# Mutations in a nanobody designed against a clostridial L,D-transpeptidase

An isoleucine on a β-strand, its branched hydrocarbon side chain next to a glycine, marked the site studied on an L,D-transpeptidase from a Clostridia bacterium. The binder was a nanobody of 112 residues. All structures and binding outcomes described here were predicted by computer, and none was measured.

Target sequence, possibly a single domain of the enzyme: MSRVVIQLSKAQLRIEKEDGTSLVFPVGVGRPDSPTRTGTFEIIGKETGVKRSAGTRTIYISMYGKICGIFGTAQARAVGRPTTRGCIAMLNKDIEVIYDMVDVGDMVEIIP

Starting nanobody: EVQLVESGGGLVQAGGSLRLSCVASGIIDSSDVMAWYRQPPGNERDWVATILESITFYADSVKGRFTVSRDNAKNTLYLQMNSLEPEDTATYYCWDFDRRIWGQGTLVTVSS

The predicted pose of the binder on its target:
């Protein structure tokens, strides 16, 4: 099982595999007026070819009964900074990597 | 105290259809995240589909062929499986994300 940690203050996602491999990616996080919630959340779904957007993958997480996601974007300005309304943005090339590393039921930790 | 009981499994020819049911002994809230998993013989348990309210997610291998649904009045989760293939042979389990409970499983065998 891979361990996913999103650090909001750095706008980064880190993923660690059981074999000790670790990767770090820039992400878009919630704006100050619509912040991403902290906590430990469970992946409840995964999807390729997402609807009506330039995103290639979405990983869905449940945040206190509300659905949020880690979603792909083609817009480089959307990552590495607080650009979203609360969900997590990743470049398409980056989410395509982590998509294959996570399973439904894995936990995502979001820290300040 | 809540138990999940799967039924509807059996032997079916490739190309056929089957509908699985998962009945809960307690009340399932529509906001509960419920899922189907399957375990092929000699393999790990794989995610199949998730439902939260009316929102559904599917593993790529079953998308377009399987439909998850639920009837909250009956405390029942369904999996409609169409266009079955031998690779769909597995024990199918329902899972309640909130309660962290599995059903006992129902065996589906797809012959060619």

Residues were numbered sequentially along each chain, without an antibody numbering scheme. In the starting model, the target's Ile44 was touched by the binder's Val33 (CDR1), Thr50 and Phe57 (CDR2), and Phe97 (CDR3). The binder's framework contributed Tyr37 and Trp47 near target Val104, Asp60 against target Thr48, and Lys63 against target Glu47. Each variant was built on, and compared with, the best design up to that point, termed the template. All mutations were in the binder.

## p.Arg100Lys

Relative to the template, p.Arg100Lys produced looser predicted binding. Arg100, in CDR3, had formed a salt bridge with target Glu42, whereas the variant could not be placed reliably on the target. Since lysine kept the charge, the reach or forked hydrogen-bonding head of arginine may have mattered.

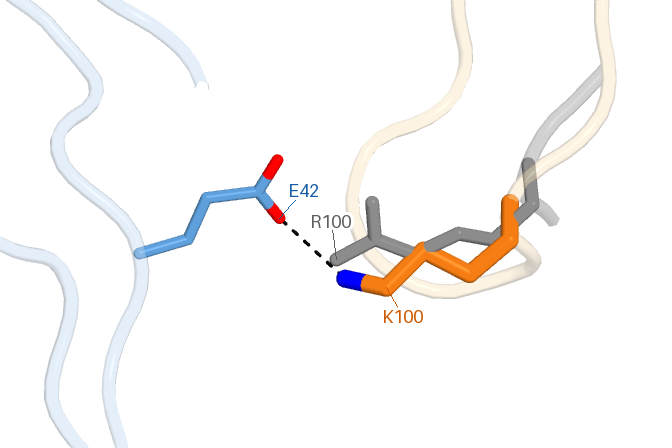
The p.Arg100Lys mutation and target Glu42, with the old side chain in gray, the new one in orange and the target in blue. Dashes in these pictures mark polar contacts in a single prediction; the text counts only contacts that most of the models share.

## p.Phe57Ile

When p.Phe57Ile was applied, predicted binding went down sharply. The ring of Phe57 had rested on target Ile44, Gly45, Tyr60 and Ile67, and no dependable complex emerged without it. In this template, the smaller isoleucine may have left too much of that patch uncovered.

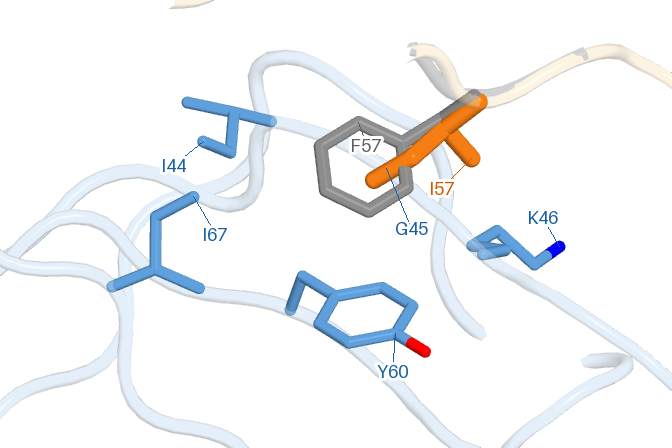
The p.Phe57Ile variant laid onto the earlier pose, with target Ile44, Gly45, Tyr60 and Ile67.

## p.Phe97Tyr

The p.Phe97Tyr mutation made modelled binding much weaker. Phe97 had lain against target Glu42, Ile44 and Val104, but the position of the variant was uncertain. Tyrosine adds only a hydroxyl, which suggested that this spot had little room or no suitable partner for a polar tip.

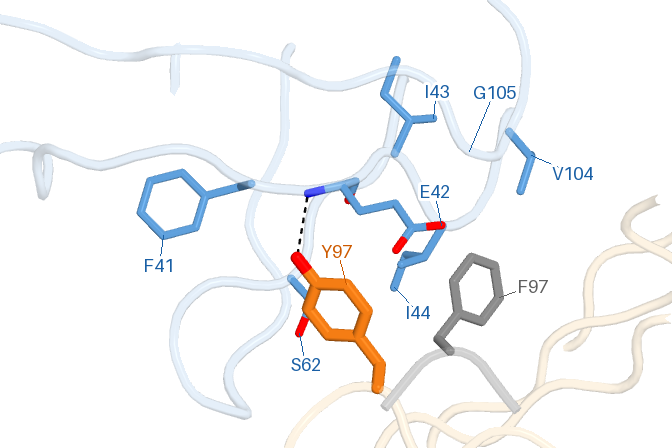
The p.Phe97Tyr mutation among target Glu42, Ile44 and Val104.

## p.Phe97Leu and p.Arg100Leu

The variant with p.Phe97Leu and p.Arg100Leu showed greatly reduced predicted binding and had no trustworthy placement. It removed both the ring beside target Ile44 and Val104 and the charge paired with target Glu42. Leucine could supply neither, although the two effects could not be separated.

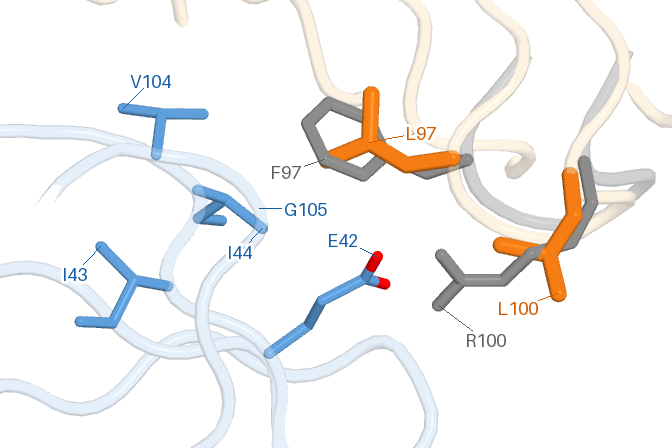
The p.Phe97Leu and p.Arg100Leu mutations near target Glu42, Ile44 and Val104.

## p.Ser54Lys and p.Ile55Lys

With CDR2 modified by p.Ser54Lys and p.Ile55Lys, predicted affinity held roughly steady. Neither residue at position 54 engaged the target consistently, while Lys55 leaned on target Ile67 as isoleucine had, presumably through its methylene groups. Binder Phe57 lost its contact with target Ile44, and binder Asp60 its hydrogen bond to target Thr48, at no evident net cost. The template was retained.

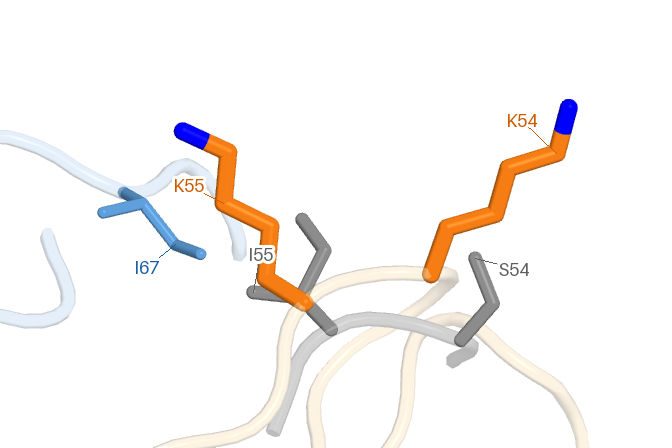
The p.Ser54Lys and p.Ile55Lys mutations with target Ile67.

## p.Ser31Thr, p.Phe57Ser and p.Arg99His

After p.Ser31Thr, p.Phe57Ser and p.Arg99His, computed binding deteriorated markedly, and the complex was poorly defined. Binder Ser31 and Arg99 had made no lasting target contacts. Suspicion therefore fell on the small, polar Ser57, unsuited to covering target Ile44 and Ile67, though it was not tested alone.

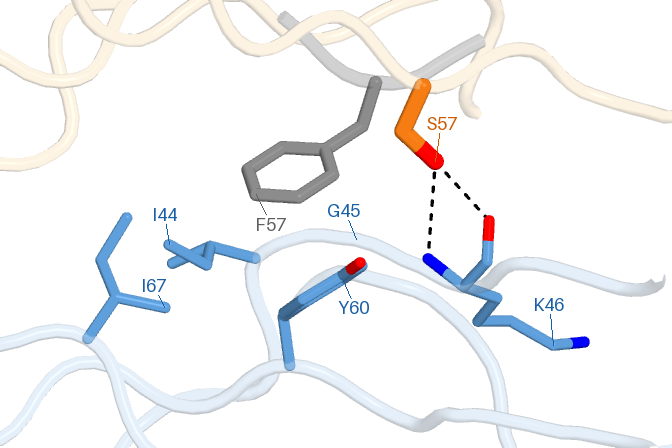
The p.Phe57Ser mutation facing target Ile44, Gly45, Tyr60 and Ile67.

## p.Leu52Gln and p.Phe97Ser

Together, p.Leu52Gln and p.Phe97Ser produced looser predicted binding than the template, with no reliable arrangement of the chains. Leu52, in CDR2, had touched target Ile67. Serine could hardly fill the space of Phe97, which might have sufficed to explain the loss, so the effect of glutamine remained unknown.

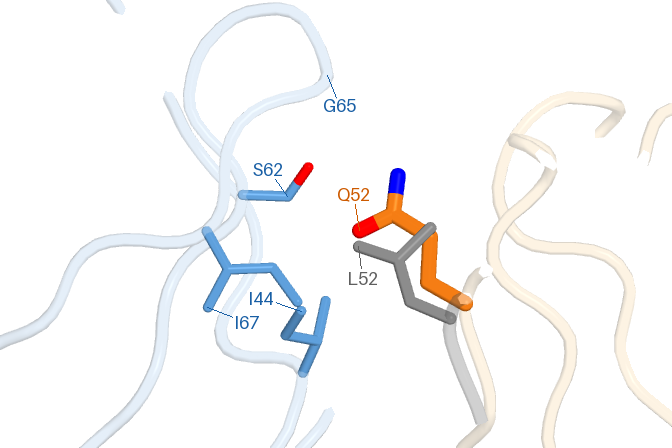
The p.Leu52Gln mutation near target Ile44, Gly65 and Ile67.

## p.Ile28Thr, p.Phe57Ser and p.Arg99Asn

When p.Ile28Thr, p.Phe57Ser and p.Arg99Asn were introduced, modelled binding went down steeply, and the binder could not be located with confidence. Binder Ile28, like Arg99, had lacked a stable target contact. The recurrence of this result with different partners strengthened the inference that serine was a poor fit for the hydrophobic patch under position 57.

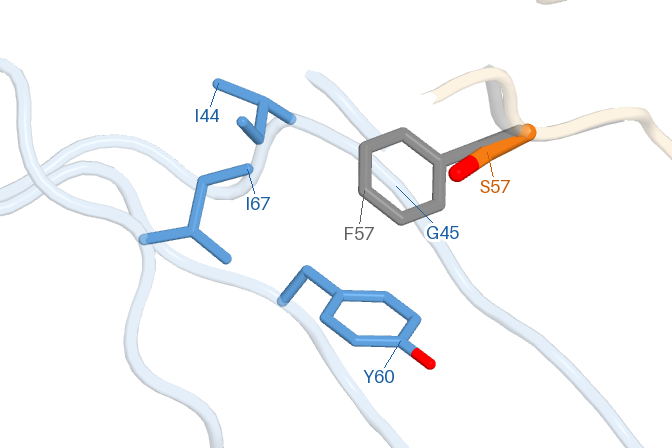
The p.Phe57Ser mutation, with the variant laid onto the earlier pose, near target Ile44, Tyr60 and Ile67.

## p.Val33Ile, p.Leu52Asn and p.Phe57Leu

The combination of p.Val33Ile, p.Leu52Asn and p.Phe57Leu made predicted binding weaker and left the docking uncertain. Val33 had contacted target Ile44, Leu52 target Ile67, and Phe57 both. A shorter, polar residue at 52 and the loss of the ring at 57 could each have thinned this packing, but no single mutation could be held responsible.

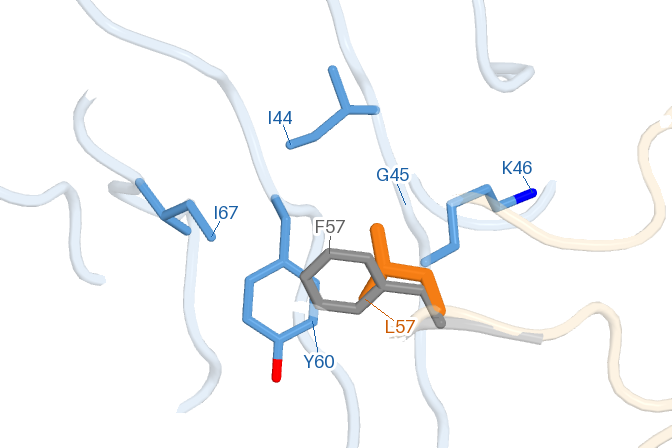
The p.Phe57Leu mutation, with the variant laid onto the earlier pose, near target Ile44, Gly45, Tyr60 and Ile67.

## p.Thr50Ile, p.Tyr58Glu and p.Phe97Leu

The variant carrying p.Thr50Ile, p.Tyr58Glu and p.Phe97Leu showed severely reduced computed binding, without a credible complex. Thr50 had both packed against target Ile44 and hydrogen-bonded to its backbone, and an isoleucine side chain cannot form that bond. Tyr58 had only grazed target Lys46. The loss of the Phe97 ring offered another plausible cause.

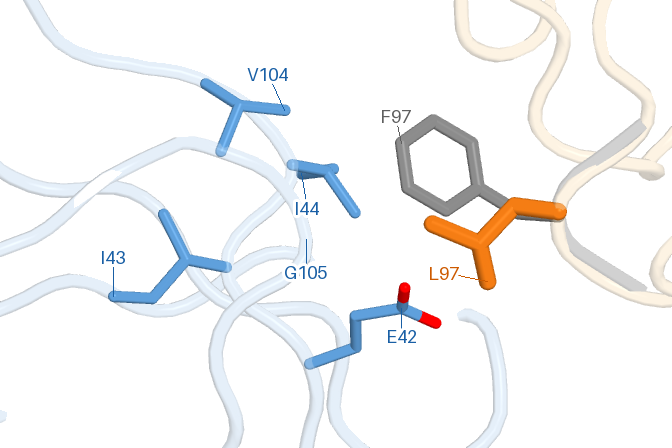
The p.Phe97Leu mutation, with the variant laid onto the earlier pose, near target Glu42, Ile44 and Val104.

## p.Leu52Lys

The binder was next modified by p.Leu52Lys alone, and its predicted affinity rose greatly. Lys52 lay against target Ile67, just as leucine had, so the contacts did not explain the gain. Its long aliphatic stem may have preserved the packing while its charged tip stayed solvated. This variant became the template.

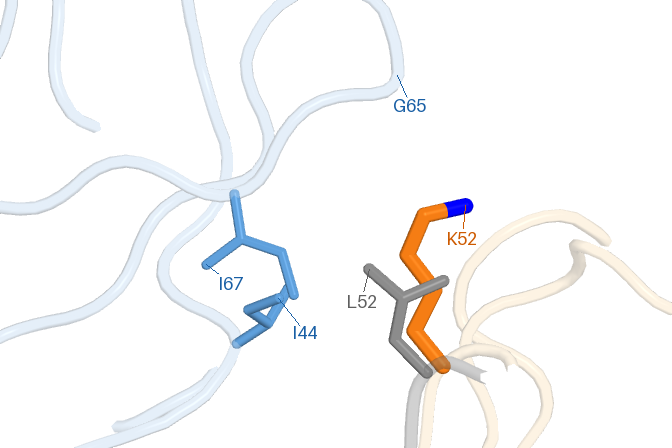
The p.Leu52Lys mutation near target Ile44, Gly65 and Ile67.

## p.Phe57Ile and p.Asp98Asn

Following p.Phe57Ile and p.Asp98Asn, predicted binding improved. Ile57 kept the contacts with target Gly45 and Tyr60 but gave up Ile44 and Ile67, while position 98 in CDR3 had no persistent contact before or after. New hydrogen bonds joined binder Lys52 to the backbone of target Gly65, and binder Lys63 to that of target Thr48.

Because p.Phe57Ile alone had been very unfavorable in the starting design, its effect apparently depended on context, supplied by Lys52, Asn98 or both. Both mutations were carried into the template.

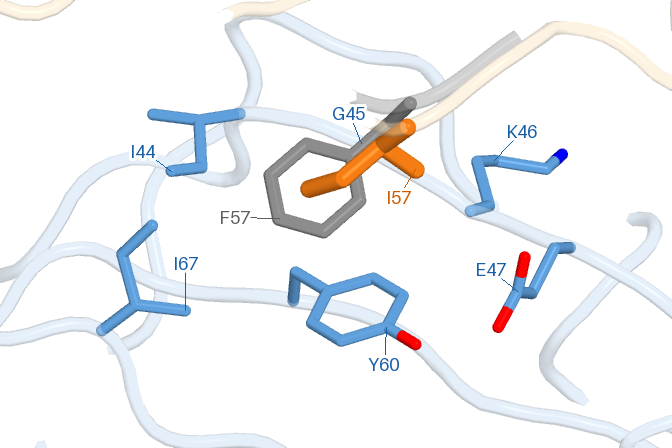
The p.Phe57Ile mutation with target Ile44, Gly45, Tyr60 and Ile67.

## p.Ile55Tyr and p.Phe97His

Compared with this template, p.Ile55Tyr and p.Phe97His produced far looser predicted binding and no reliable placement. Ile55 had contacted target Ile67. Histidine kept a ring at 97, but a smaller, more polar one, probably ill suited to target Ile44 and Val104. The contribution of Tyr55 was unresolved.

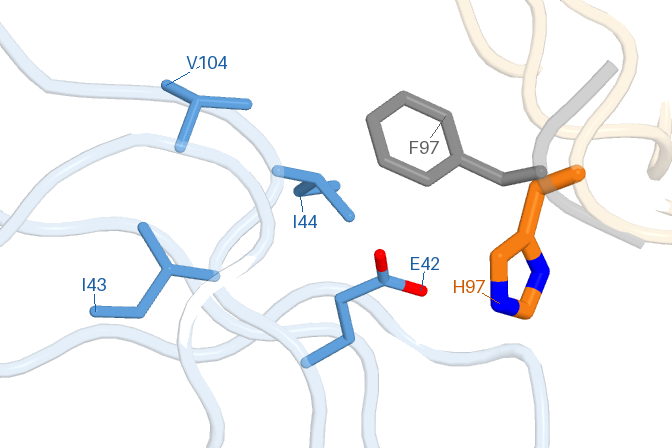
The p.Phe97His mutation, with the variant laid onto the earlier pose, near target Glu42, Ile44 and Val104.

## p.Val33Gln and p.Ile57Val

When p.Val33Gln and p.Ile57Val were applied, computed binding went down substantially, and the nanobody docked differently. Position 33 left target Ile44, with glutamine instead touching target Lys66 and Ile67 and hydrogen-bonding to the Ile67 backbone. Position 57 moved from target Gly45 and Tyr60 to Ile44 and Ile67. The new contacts evidently did not compensate for the original fit.

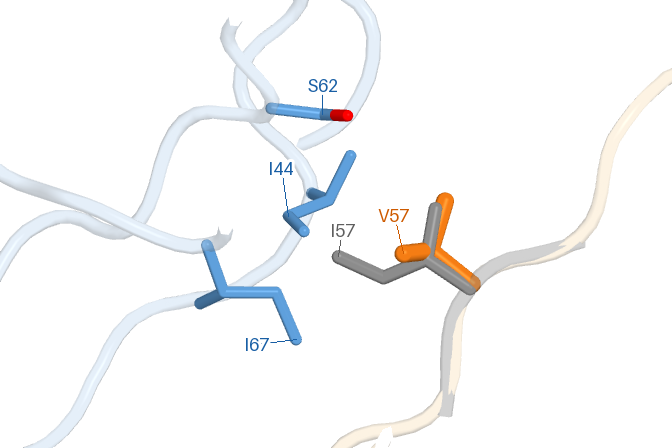
The p.Ile57Val mutation, with the old binder laid onto the new pose, near target Ile44, Ser62 and Ile67.

## p.Ile57Val and p.Phe97Tyr

Pairing p.Ile57Val with p.Phe97Tyr made predicted binding far weaker, and the orientation of the binder was indeterminate. Valine shortened the side chain that had reached target Gly45 and Tyr60. Tyr97 had already been very unfavorable by itself, however, so little could be concluded about valine.

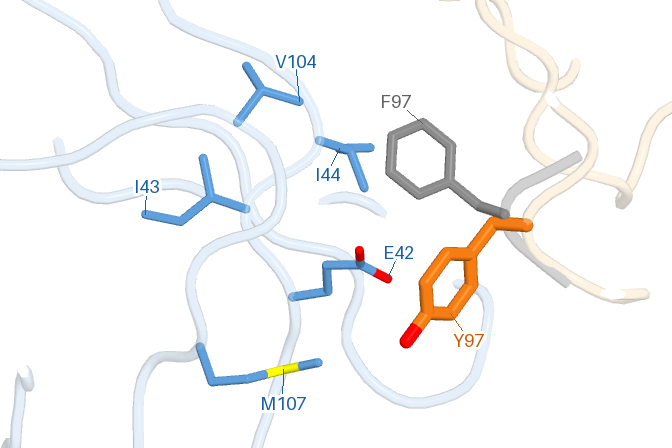
The p.Phe97Tyr mutation, with the variant laid onto the earlier pose, near target Glu42, Ile44 and Val104.

## p.Val33Asp, p.Ile57Thr and p.Arg100Glu

The variant combining p.Val33Asp, p.Ile57Thr and p.Arg100Glu showed drastically reduced modelled binding, with no dependable structure for the complex. In the template's geometry, Asp33 would have set a charge against target Ile44, Thr57 would have offered less nonpolar surface to target Tyr60, and Glu100 would have repelled target Glu42. Any of these could have contributed.

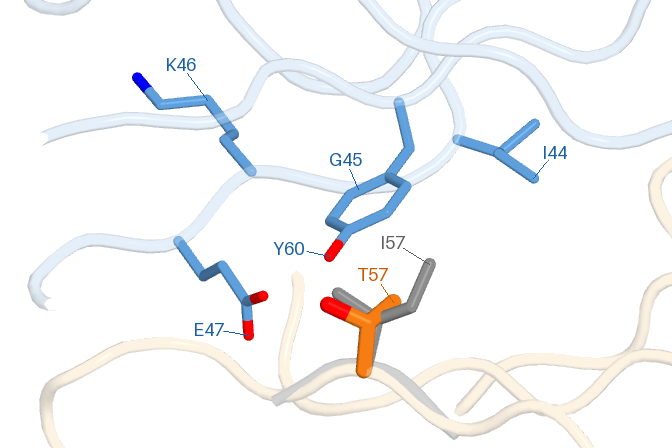
The p.Ile57Thr mutation, with the variant laid onto the earlier pose, near target Ile44, Gly45 and Tyr60.

## p.Val33Ile, p.Ser54Asp and p.Ile55Phe

Through p.Val33Ile, p.Ser54Asp and p.Ile55Phe, the binder's predicted affinity rose. Ile33 stayed on target Ile44 with an extra carbon, and Asp54, like serine, found no regular partner. Phe55 kept the contact with target Ile67 and also reached target Tyr60. Fuller hydrophobic coverage was a plausible explanation, though no mutation was isolated. All three entered the template.

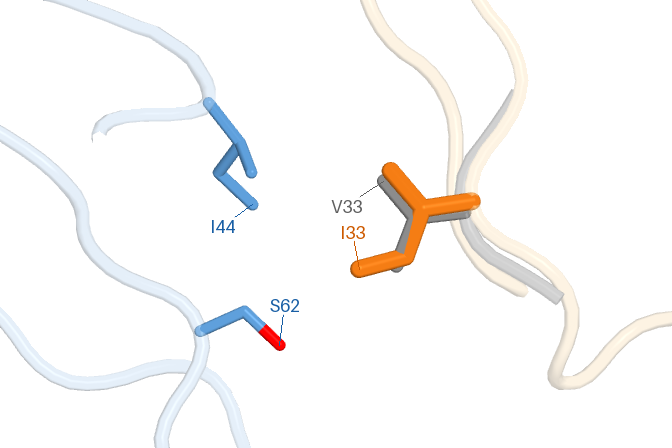
The p.Val33Ile mutation with target Ile44 and Ser62.

## p.Ile33Ser

After p.Ile33Ser, predicted binding deteriorated. Serine only brushed target Ile44, against which isoleucine had packed, and binder Asp60 lost a hydrogen bond to Tyr99 in a target helix. This single mutation supported the value of nonpolar bulk at position 33, and the template kept isoleucine.

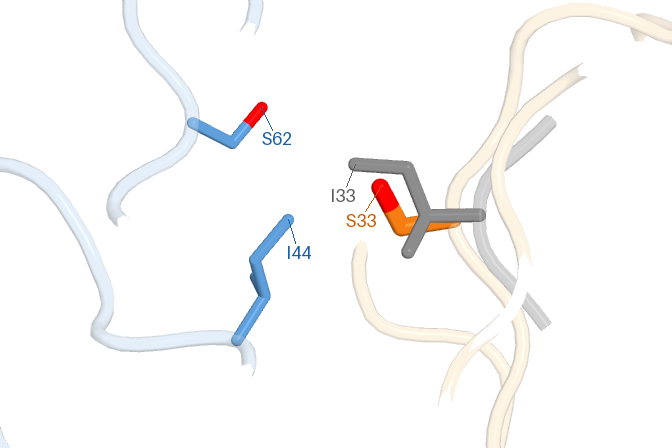
The p.Ile33Ser mutation with target Ile44 and Ser62.

## The final design and the preferences of the site

The best design carried p.Val33Ile, p.Leu52Lys, p.Ser54Asp, p.Ile55Phe, p.Phe57Ile and p.Asp98Asn. It was predicted to bind far better than the starting nanobody, and its interface was modelled with confidence.

Final nanobody: EVQLVESGGGLVQAGGSLRLSCVASGIIDSSDIMAWYRQPPGNERDWVATIKEDFTIYADSVKGRFTVSRDNAKNTLYLQMNSLEPEDTATYYCWDFNRRIWGQGTLVTVSS

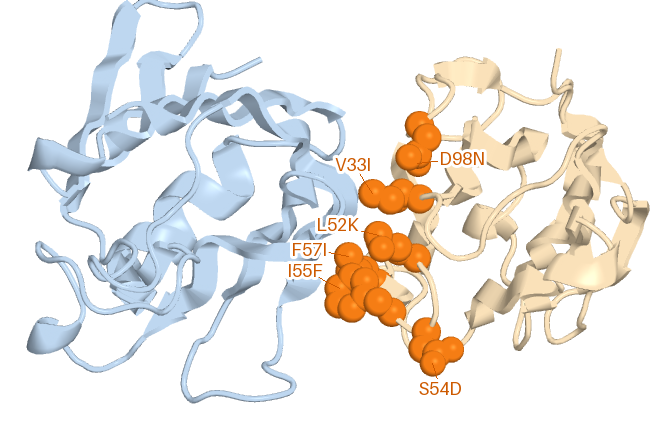
The whole final complex, with the target in pale blue, the binder in pale orange and the side chains that differ from the start as orange spheres.

The predictions favored hydrophobic cover for target Ile44, provided by binder Ile33 and Phe97, together with Thr50, whose hydroxyl could bond to the target backbone. Every variant that replaced Phe97 fared worse, even with tyrosine as the sole change. Over target Gly45, Tyr60 and Ile67, the favored CDR2 combined lysine at 52, the clearest single gain, with phenylalanine at 55 and isoleucine at 57, although isoleucine was accepted only alongside Lys52 and Asn98.

Around this core, the models favored arginine at binder position 100 for target Glu42. They also retained framework contacts whose residues were never varied: Trp47 on target Gly45 and Val104, Asp60 with target Thr48 and Tyr99, and Lys63 with target Glu47 and the Thr48 backbone. Binder positions 54 and 98 accepted changes while making no stable contact. The predictions argued against polar or charged residues at 33, small polar residues at 57, and any tested replacement of Phe97 or Arg100.